# Tuning a nanobody against CipC-like antibiotic response protein

The target was the CipC-like antibiotic response protein.

Target sequence: MFGWDDAQQSHQEVYGQGGYDNQAKFSHELIGGAAAFEGMKLFEDRQRSEGKPVSHQFAKELLAGFVGGEVDKLAETKGMDAWDAEQAKRKGKQQAENMYDQHYDGMDQYNPNQRDQPNFNY

Starting nanobody, numbered sequentially along the chain: EVQLVESGGGLVQPGGSLRLSCAASGRYFDIFSMGWFRQAPGKGRELVASISRGGRRTYYPDSVEGRFTISRDNAKRMVYLQMNSLRAEDTAVYYCAALTGGVSVDEALYWGQGTQVTVSS

The predicted pose of the binder on its target:
Amino acid sequence: MFGWDDAQQSHQEVYGQGGYDNQAKFSHELIGGAAAFEGMKLFEDRQRSEGKPVSHQFAKELLAGFVGGEVDKLAETKGMDAWDAEQAKRKGKQQAENMYDQHYDGMDQYNPNQRDQPNFNY
Amino acid sequence: EVQLVESGGGLVQPGGSLRLSCAASGRYFDIFSMGWFRQAPGKGRELVASISRGGRRTYYPDSVEGRFTISRDNAKRMVYLQMNSLRAEDTAVYYCAALTGGVSVDEALYWGQGTQVTVSS
Repeated sequence: MFGWDDAQQSHQEVYGQGGYDNQAKFSHELIGGAAAFEGMKLFEDRQRSEGKPVSHQFAKELLAGFVGGEVDKLAETKGMDAWDAEQAKRKGKQQAENMYDQHYDGMDQYNPNQRDQPNFNY
Repeated sequence: EVQLVESGGGLVQPGGSLRLSCAASGRYFDIFSMGWFRQAPGKGRELVASISRGGRRTYYPDSVEGRFTISRDNAKRMVYLQMNSLRAEDTAVYYCAALTGGVSVDEALYWGQGTQVTVSS
């Protein structure tokens, strides 16, 4: 299943040098992975500014909202129809959940005071 | 969590208009896409409008395209559905829902209690 390395690669291709300026056809995995990476970053920024623990279930619901919002932004710039955007959202949400599970393995809940955020620098 | 309360339903004649409102509470309204669904007697819930978290993307199925308009006000935590040129087949309970960005019922995380819209001559 897709993880952090795949999301980072997708993010670089969509937001990084060359890829962002290219109007070439997208795949749902590419858009979803880029959105998963960016959505995770936005989720962490928001939740760590609040500093309060939340359940894993609620954390994942919030994460899905951020990822879906990022897919919507990409869909607007790439001219994706509703079906393509929905497929990318499904892929991105699953990938973000895998990334979440990999980073927060072993914790009873999302607690920003007990584990550092993932490394988003590449 | 997000809590949602719909209002504005009622009885209206064919060709008439109604505006539905959805008041949201909770800290995370701004991160979710929002949608209006409807459920006619004996049928499943179906999407009639959705709007992205920033309000820039909307979606309508063909059955309501051109007649219904969804909007949101994130500062007031409100979602609206303007319904024009109403028809008998628009009779249903209308539900506000918070979505993870999709356009299907499976994407809805939180639902309101619903408001009845009846279109009858």

Every structure and binding effect here was computed rather than measured.

## CDR1 and the hydrophobic patch

Round 1 paired R27W with I31L and scored far below the starting design. In the nanobody's CDR1, R27 had made a backbone hydrogen bond to target R46, while I31 had rested against target L62 and F66. The variant could not be placed reliably on the target, so its contacts were unknown.

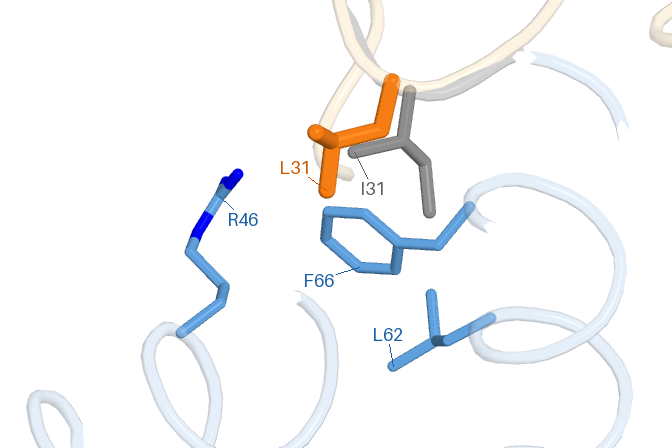
I31L laid onto the earlier pose near target R46, L62 and F66, with the old side chain gray, the new one orange and target residues blue. Throughout, dashed lines are the polar contacts of just the one model drawn; some don't hold up in repeat predictions, and the text doesn't count them.

Round 2 tried I31L alone, and computed binding went down sharply, again without a dependable pose. Leucine is about as large and greasy as isoleucine, but branches one carbon farther from the backbone. That was enough for a large loss, suggesting that shape mattered beside target L62 and F66, either for the fit or for the loop's conformation.

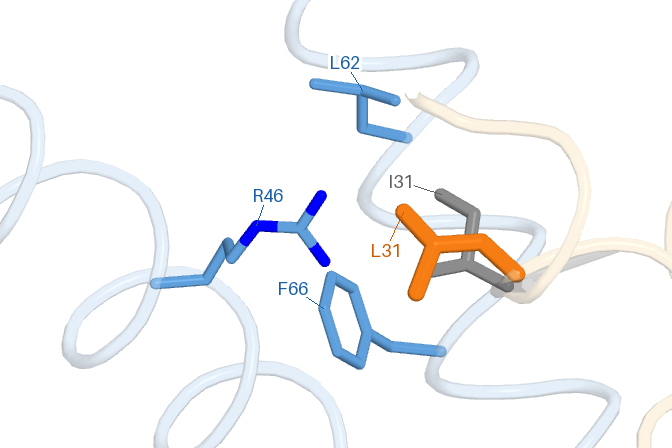
I31L beside target R46, L62 and F66.

With I31F and Y110N, round 3 came out far behind in the prediction. An aromatic ring replaced the isoleucine on the hydrophobic patch, and a short amide replaced the CDR3 tyrosine that had hydrogen bonded to target E61. Crowding at one site and insufficient reach at the other were both plausible, but the complex was too uncertain to tell.

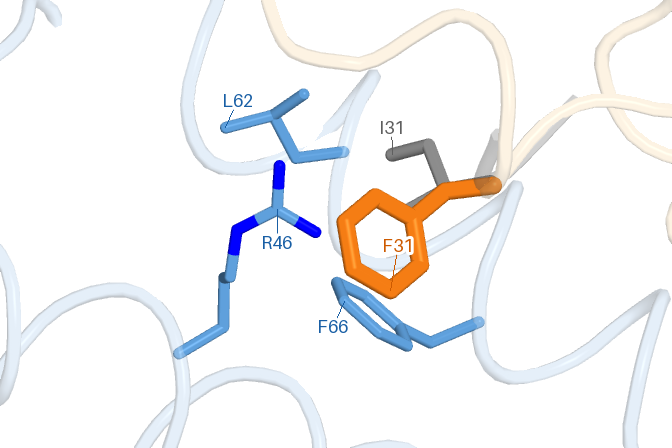
I31F laid onto the earlier pose, with target R46, L62 and F66.

## CDR2 and CDR3 along the target helices

Round 4 introduced S33P and T100V and scored below the starting design, still the current lead. Binder S33 had grazed target D72, whereas proline found no consistent partner. In CDR3, T100 had sat against target A64; valine, with a methyl in place of the hydroxyl, only brushed target E61 and K93.

Binder F32 gained contact with target F58, but binder Y28 lost its packing against target R46 and its hydrogen bond to E50, and binder S52 left target D72. Such scattered changes suggested a shift in how the nanobody sat.

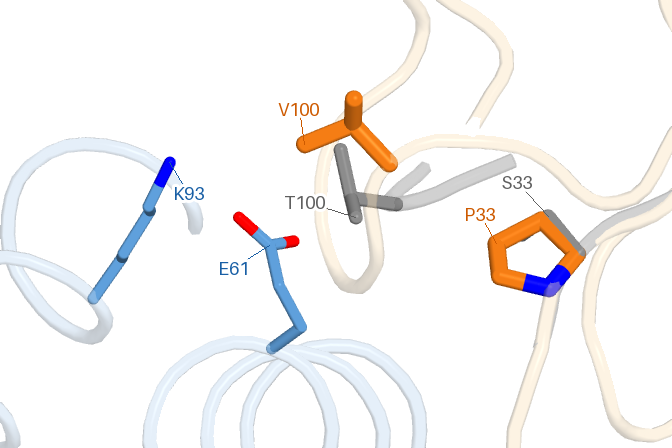
T100V and S33P with target E61 and K93, the old binder laid onto the new pose.

In round 5, R53N and V103Y sent computed binding up. The CDR2 arginine had lain against target F66 and G69, and the shorter asparagine merely skimmed G69. CDR3 went the other way: V103 had hardly reached target E86, while tyrosine settled against both A82 and E86. Binder F32 lost contact with target E61.

The broad ring probably helped by covering more helix surface, although removing the arginine could also have contributed. Both mutations were carried forward into the current lead.

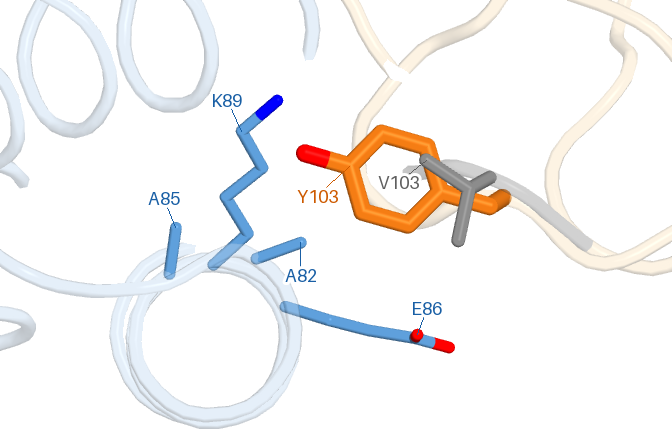
V103Y with target A82, A85, E86 and K89.

S52H and E107Q, in round 6, came out behind the current lead in the prediction. Histidine stayed against target D72, as serine had. Binder E107 had formed salt bridges with target R90 and K93, but neutral glutamine only leaned on R90, making the missing charge a likely cost.

Binder R56 also stopped packing against target E76. New contacts from binder F32 to target E61, S104 to target E86 and D106 to target R90 did not make up the difference, even though the last was a salt bridge.

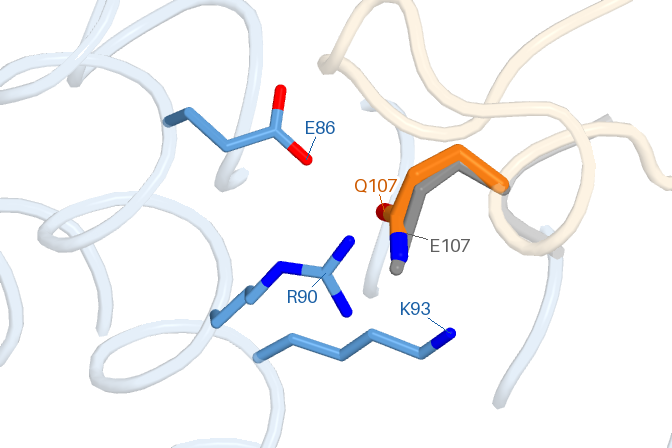
E107Q near target E86, R90 and K93.

## Around target R46

Round 7 combined D30N with N53L, and computed binding went far down. Binder D30 had formed a salt bridge with target R46, which asparagine, similar in shape but uncharged, cannot do. Leucine added hydrophobic bulk where binder N53 had only lightly met target G69. No trustworthy pose emerged, and the effects of the two mutations could not be separated.

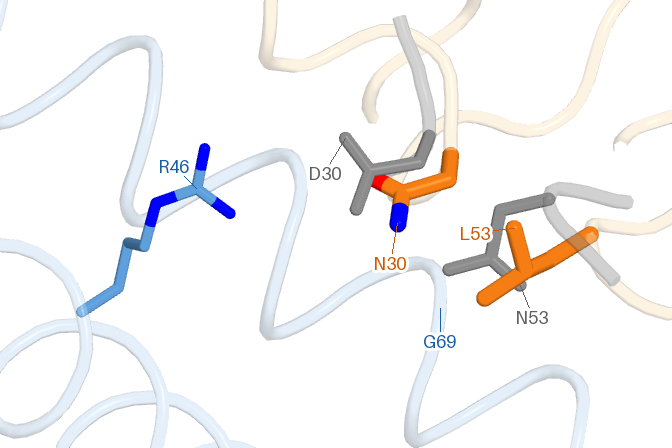
N53L and D30N with target R46 and G69.

Round 8, with Y28R and Y103F, scored far below the current lead. Binder Y28 had nestled among target R46, Q47, E50, F58 and L62, hydrogen bonding to Q47 and E50. Tyrosine suits such a mixed site by offering both a flat ring and a polar tip; arginine would lose the ring and bring positive charge near target R46.

Y103F only removed the hydroxyl from the ring facing target A82 and E86. Y28R therefore looked the likelier cause, but it was not tested alone and the variant's placement was unresolved.

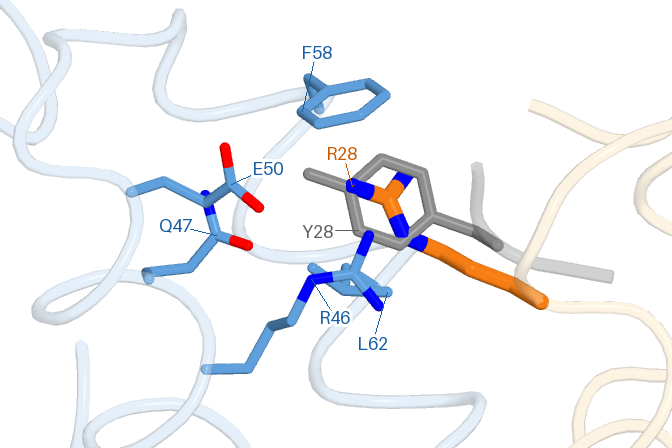
Y28R among target R46, Q47, E50, F58 and L62.

## The base of CDR3

The single mutation L99G put round 9 ahead in the prediction. Neither leucine nor glycine held a lasting contact with the target, so the effect appeared indirect. Binder I31 and T100 both gained packing against target G65, and T100 added a backbone hydrogen bond to target K93. Meanwhile, binder F32 left target G65, S33 lost a hydrogen bond to target D72, and R57 came off target E76.

Glycine frees space and permits backbone angles that leucine disfavors, which may have let CDR3 settle differently. L99G joined the current lead.

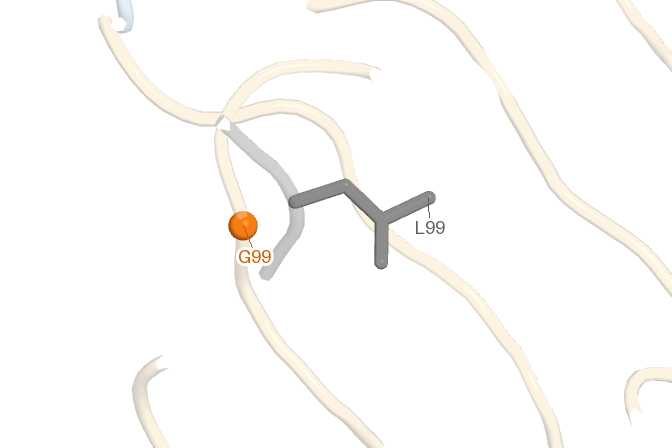
L99G, with no target residue close enough to be drawn.

## The charged contacts

Round 10 brought D30Y and R57I and scored far below the current lead. At binder position 30, the salt bridge to target R46 became a hydrogen bond. Binder R57 had packed against target D72 and paired with its charge, whereas isoleucine lay against target A82 instead.

Binder R27 lost its backbone hydrogen bond to target R46 and ended up with its positive charge close to that arginine, while Y28 lost packing against target Q47 and E50. Backbone hydrogen bonds appeared from binder N53 to target D72 and from G102 to target E86, but apparently could not offset the lost charge pairs and disturbed CDR1.

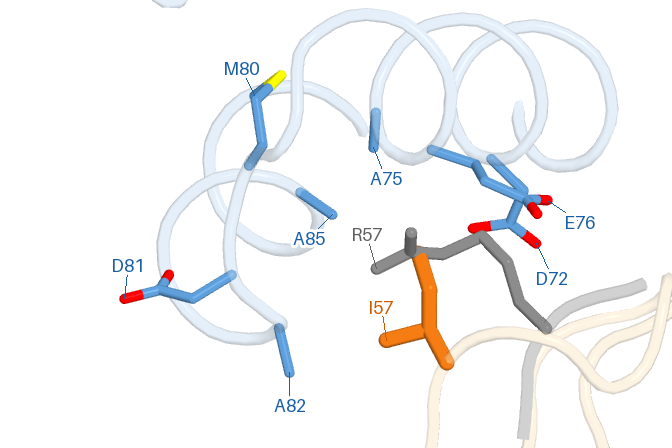
R57I with nearby target residues including D72, A75, E76 and A82.

Computed binding went down in round 11 with Y59T and Y110K. Binder Y59 had covered target A82, and Y110 had both packed against and hydrogen bonded to target E61. Neither replacement stayed in touch with the target, and binder Y28 lost its packing against target R46. Lysine might seem a natural partner for glutamate, yet no salt bridge appeared; its flexible chain may have preferred solvent.

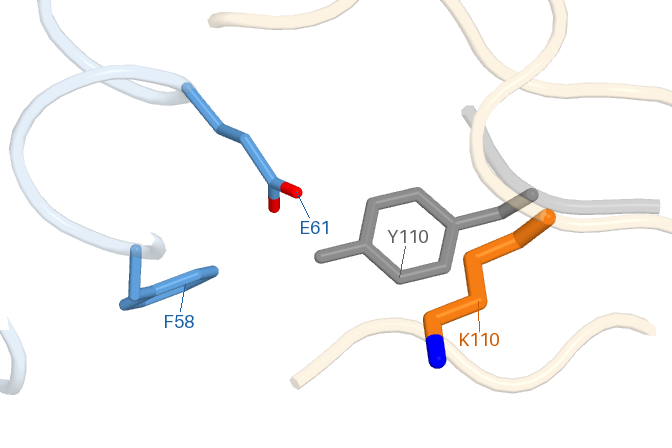
Y110K near target F58 and E61.

Round 12 tested D30S with L109I and came out far behind in the prediction. Isoleucine still rested on target E61, as leucine had, but serine gave up the salt bridge to target R46 and found nothing in its place. That pointed to binder D30, as did the large drops with asparagine and tyrosine there, though each replacement came with a second mutation.

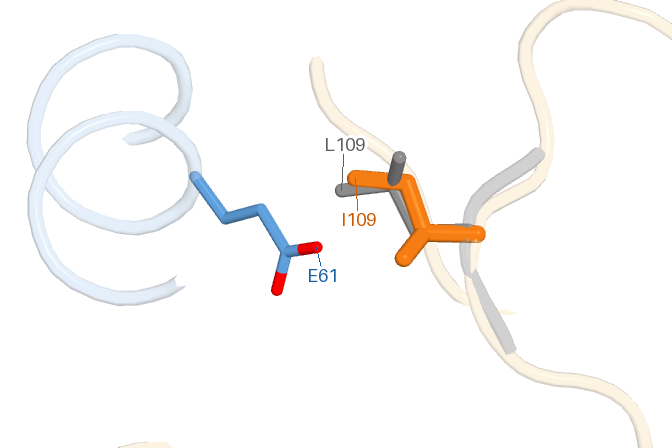
L109I beside target E61.

## The helix face from target L62 to F66

F32L and T100Y drove computed binding far down in round 13. Binder F32 had lain across target E61 and L62, and leucine made no sustained contact. The new tyrosine took up those same target residues, abandoning threonine's packing against target A64 and G65 and its hydrogen bonding to K93.

CDR1 also loosened: binder R27 lost its backbone bond to target R46, and Y28 its packing against target R46 and E50. The large ring may have been unable to fit where threonine sat, though losing the phenylalanine could have mattered as much.

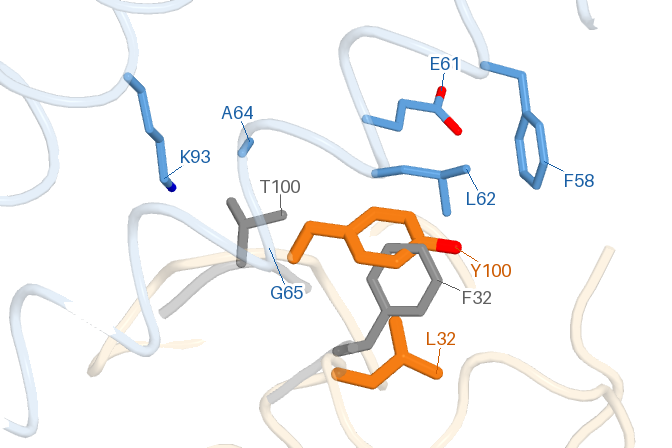
T100Y and F32L with target F58, E61, L62, A64, G65 and K93.

Round 14 made I31V and T100S, and scored above the current lead. Each removed a single carbon. Valine kept isoleucine's branching at the beta carbon and its contacts with target L62, G65 and F66. Serine stayed on target A64 but gave up G65 and the hydrogen bonding to K93.

Elsewhere, binder F32 regained target G65, while Y103 gained a backbone hydrogen bond and S104 a hydrogen bond, both to target E86. The smaller side chains may have let neighboring residues seat better, though neither mutation could be credited alone. Both were kept.

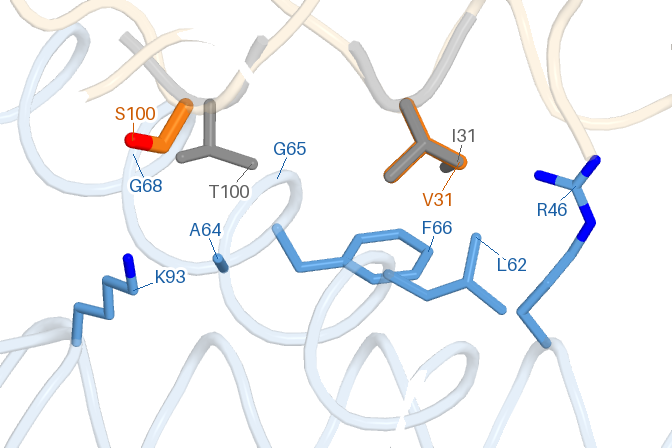
T100S and I31V with target residues including L62, A64, G65, F66 and K93.

With V31W and S104R, round 15 came out far behind the current lead in the prediction. Tryptophan was probably too bulky for valine's place against target L62, G65 and F66. Arginine replaced the serine that had hydrogen bonded to target E86 and could in principle have paired with that acid, but there was no reliable complex from which to judge.

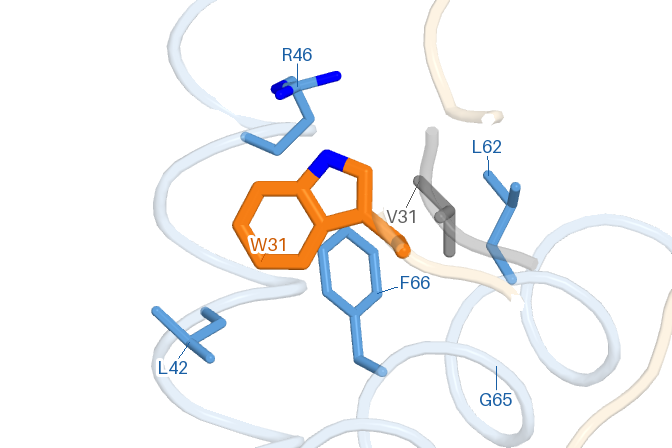
V31W near target L42, R46, L62, G65 and F66.

## The interface as a whole

The best design was the one from round 14, carrying I31V, R53N, L99G, T100S and V103Y. It scored far above the start, with a confidently predicted interface.

Its sequence: EVQLVESGGGLVQPGGSLRLSCAASGRYFDVFSMGWFRQAPGKGRELVASISNGGRRTYYPDSVEGRFTISRDNAKRMVYLQMNSLRAEDTAVYYCAAGSGGYSVDEALYWGQGTQVTVSS

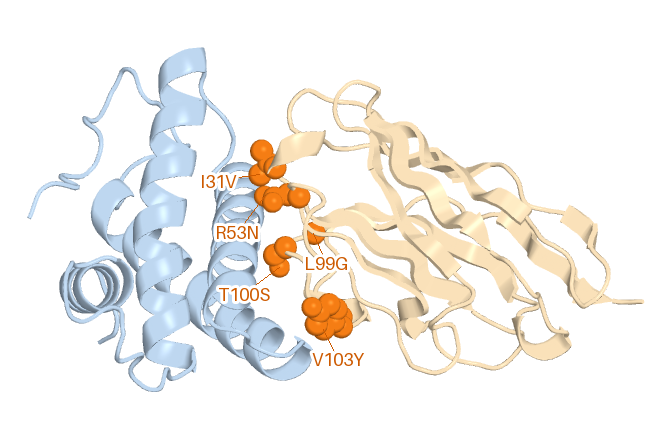
The final complex, with the target pale blue, the binder pale orange and side chains that differ from the start as orange spheres.

In CDR1, the predictions favored a compact, beta-branched valine or isoleucine at position 31 against target L62 and F66, flanked by aromatic Y28 and F32. Even leucine at 31 was costly, and variants with large rings there also fell far behind.

In CDR3, they favored glycine at 99, a small hydroxyl-bearing residue at 100 beside target A64, and tyrosine at 103 over target A82 and E86. The preferred designs also kept binder Y59 on target A82 and Y110 on target E61, and did not need arginine at 53. Only I31L and L99G were tested alone, so the other preferences rested on paired mutations.

Around these contacts, the predictions favored complementary charges: binder D30 for target R46, R57 for target D72, and E107 for target R90. They argued against neutralizing those charges, replacing the contacting aromatics with nonaromatic residues, or adding bulk where the nanobody lay close to target A64 and G65.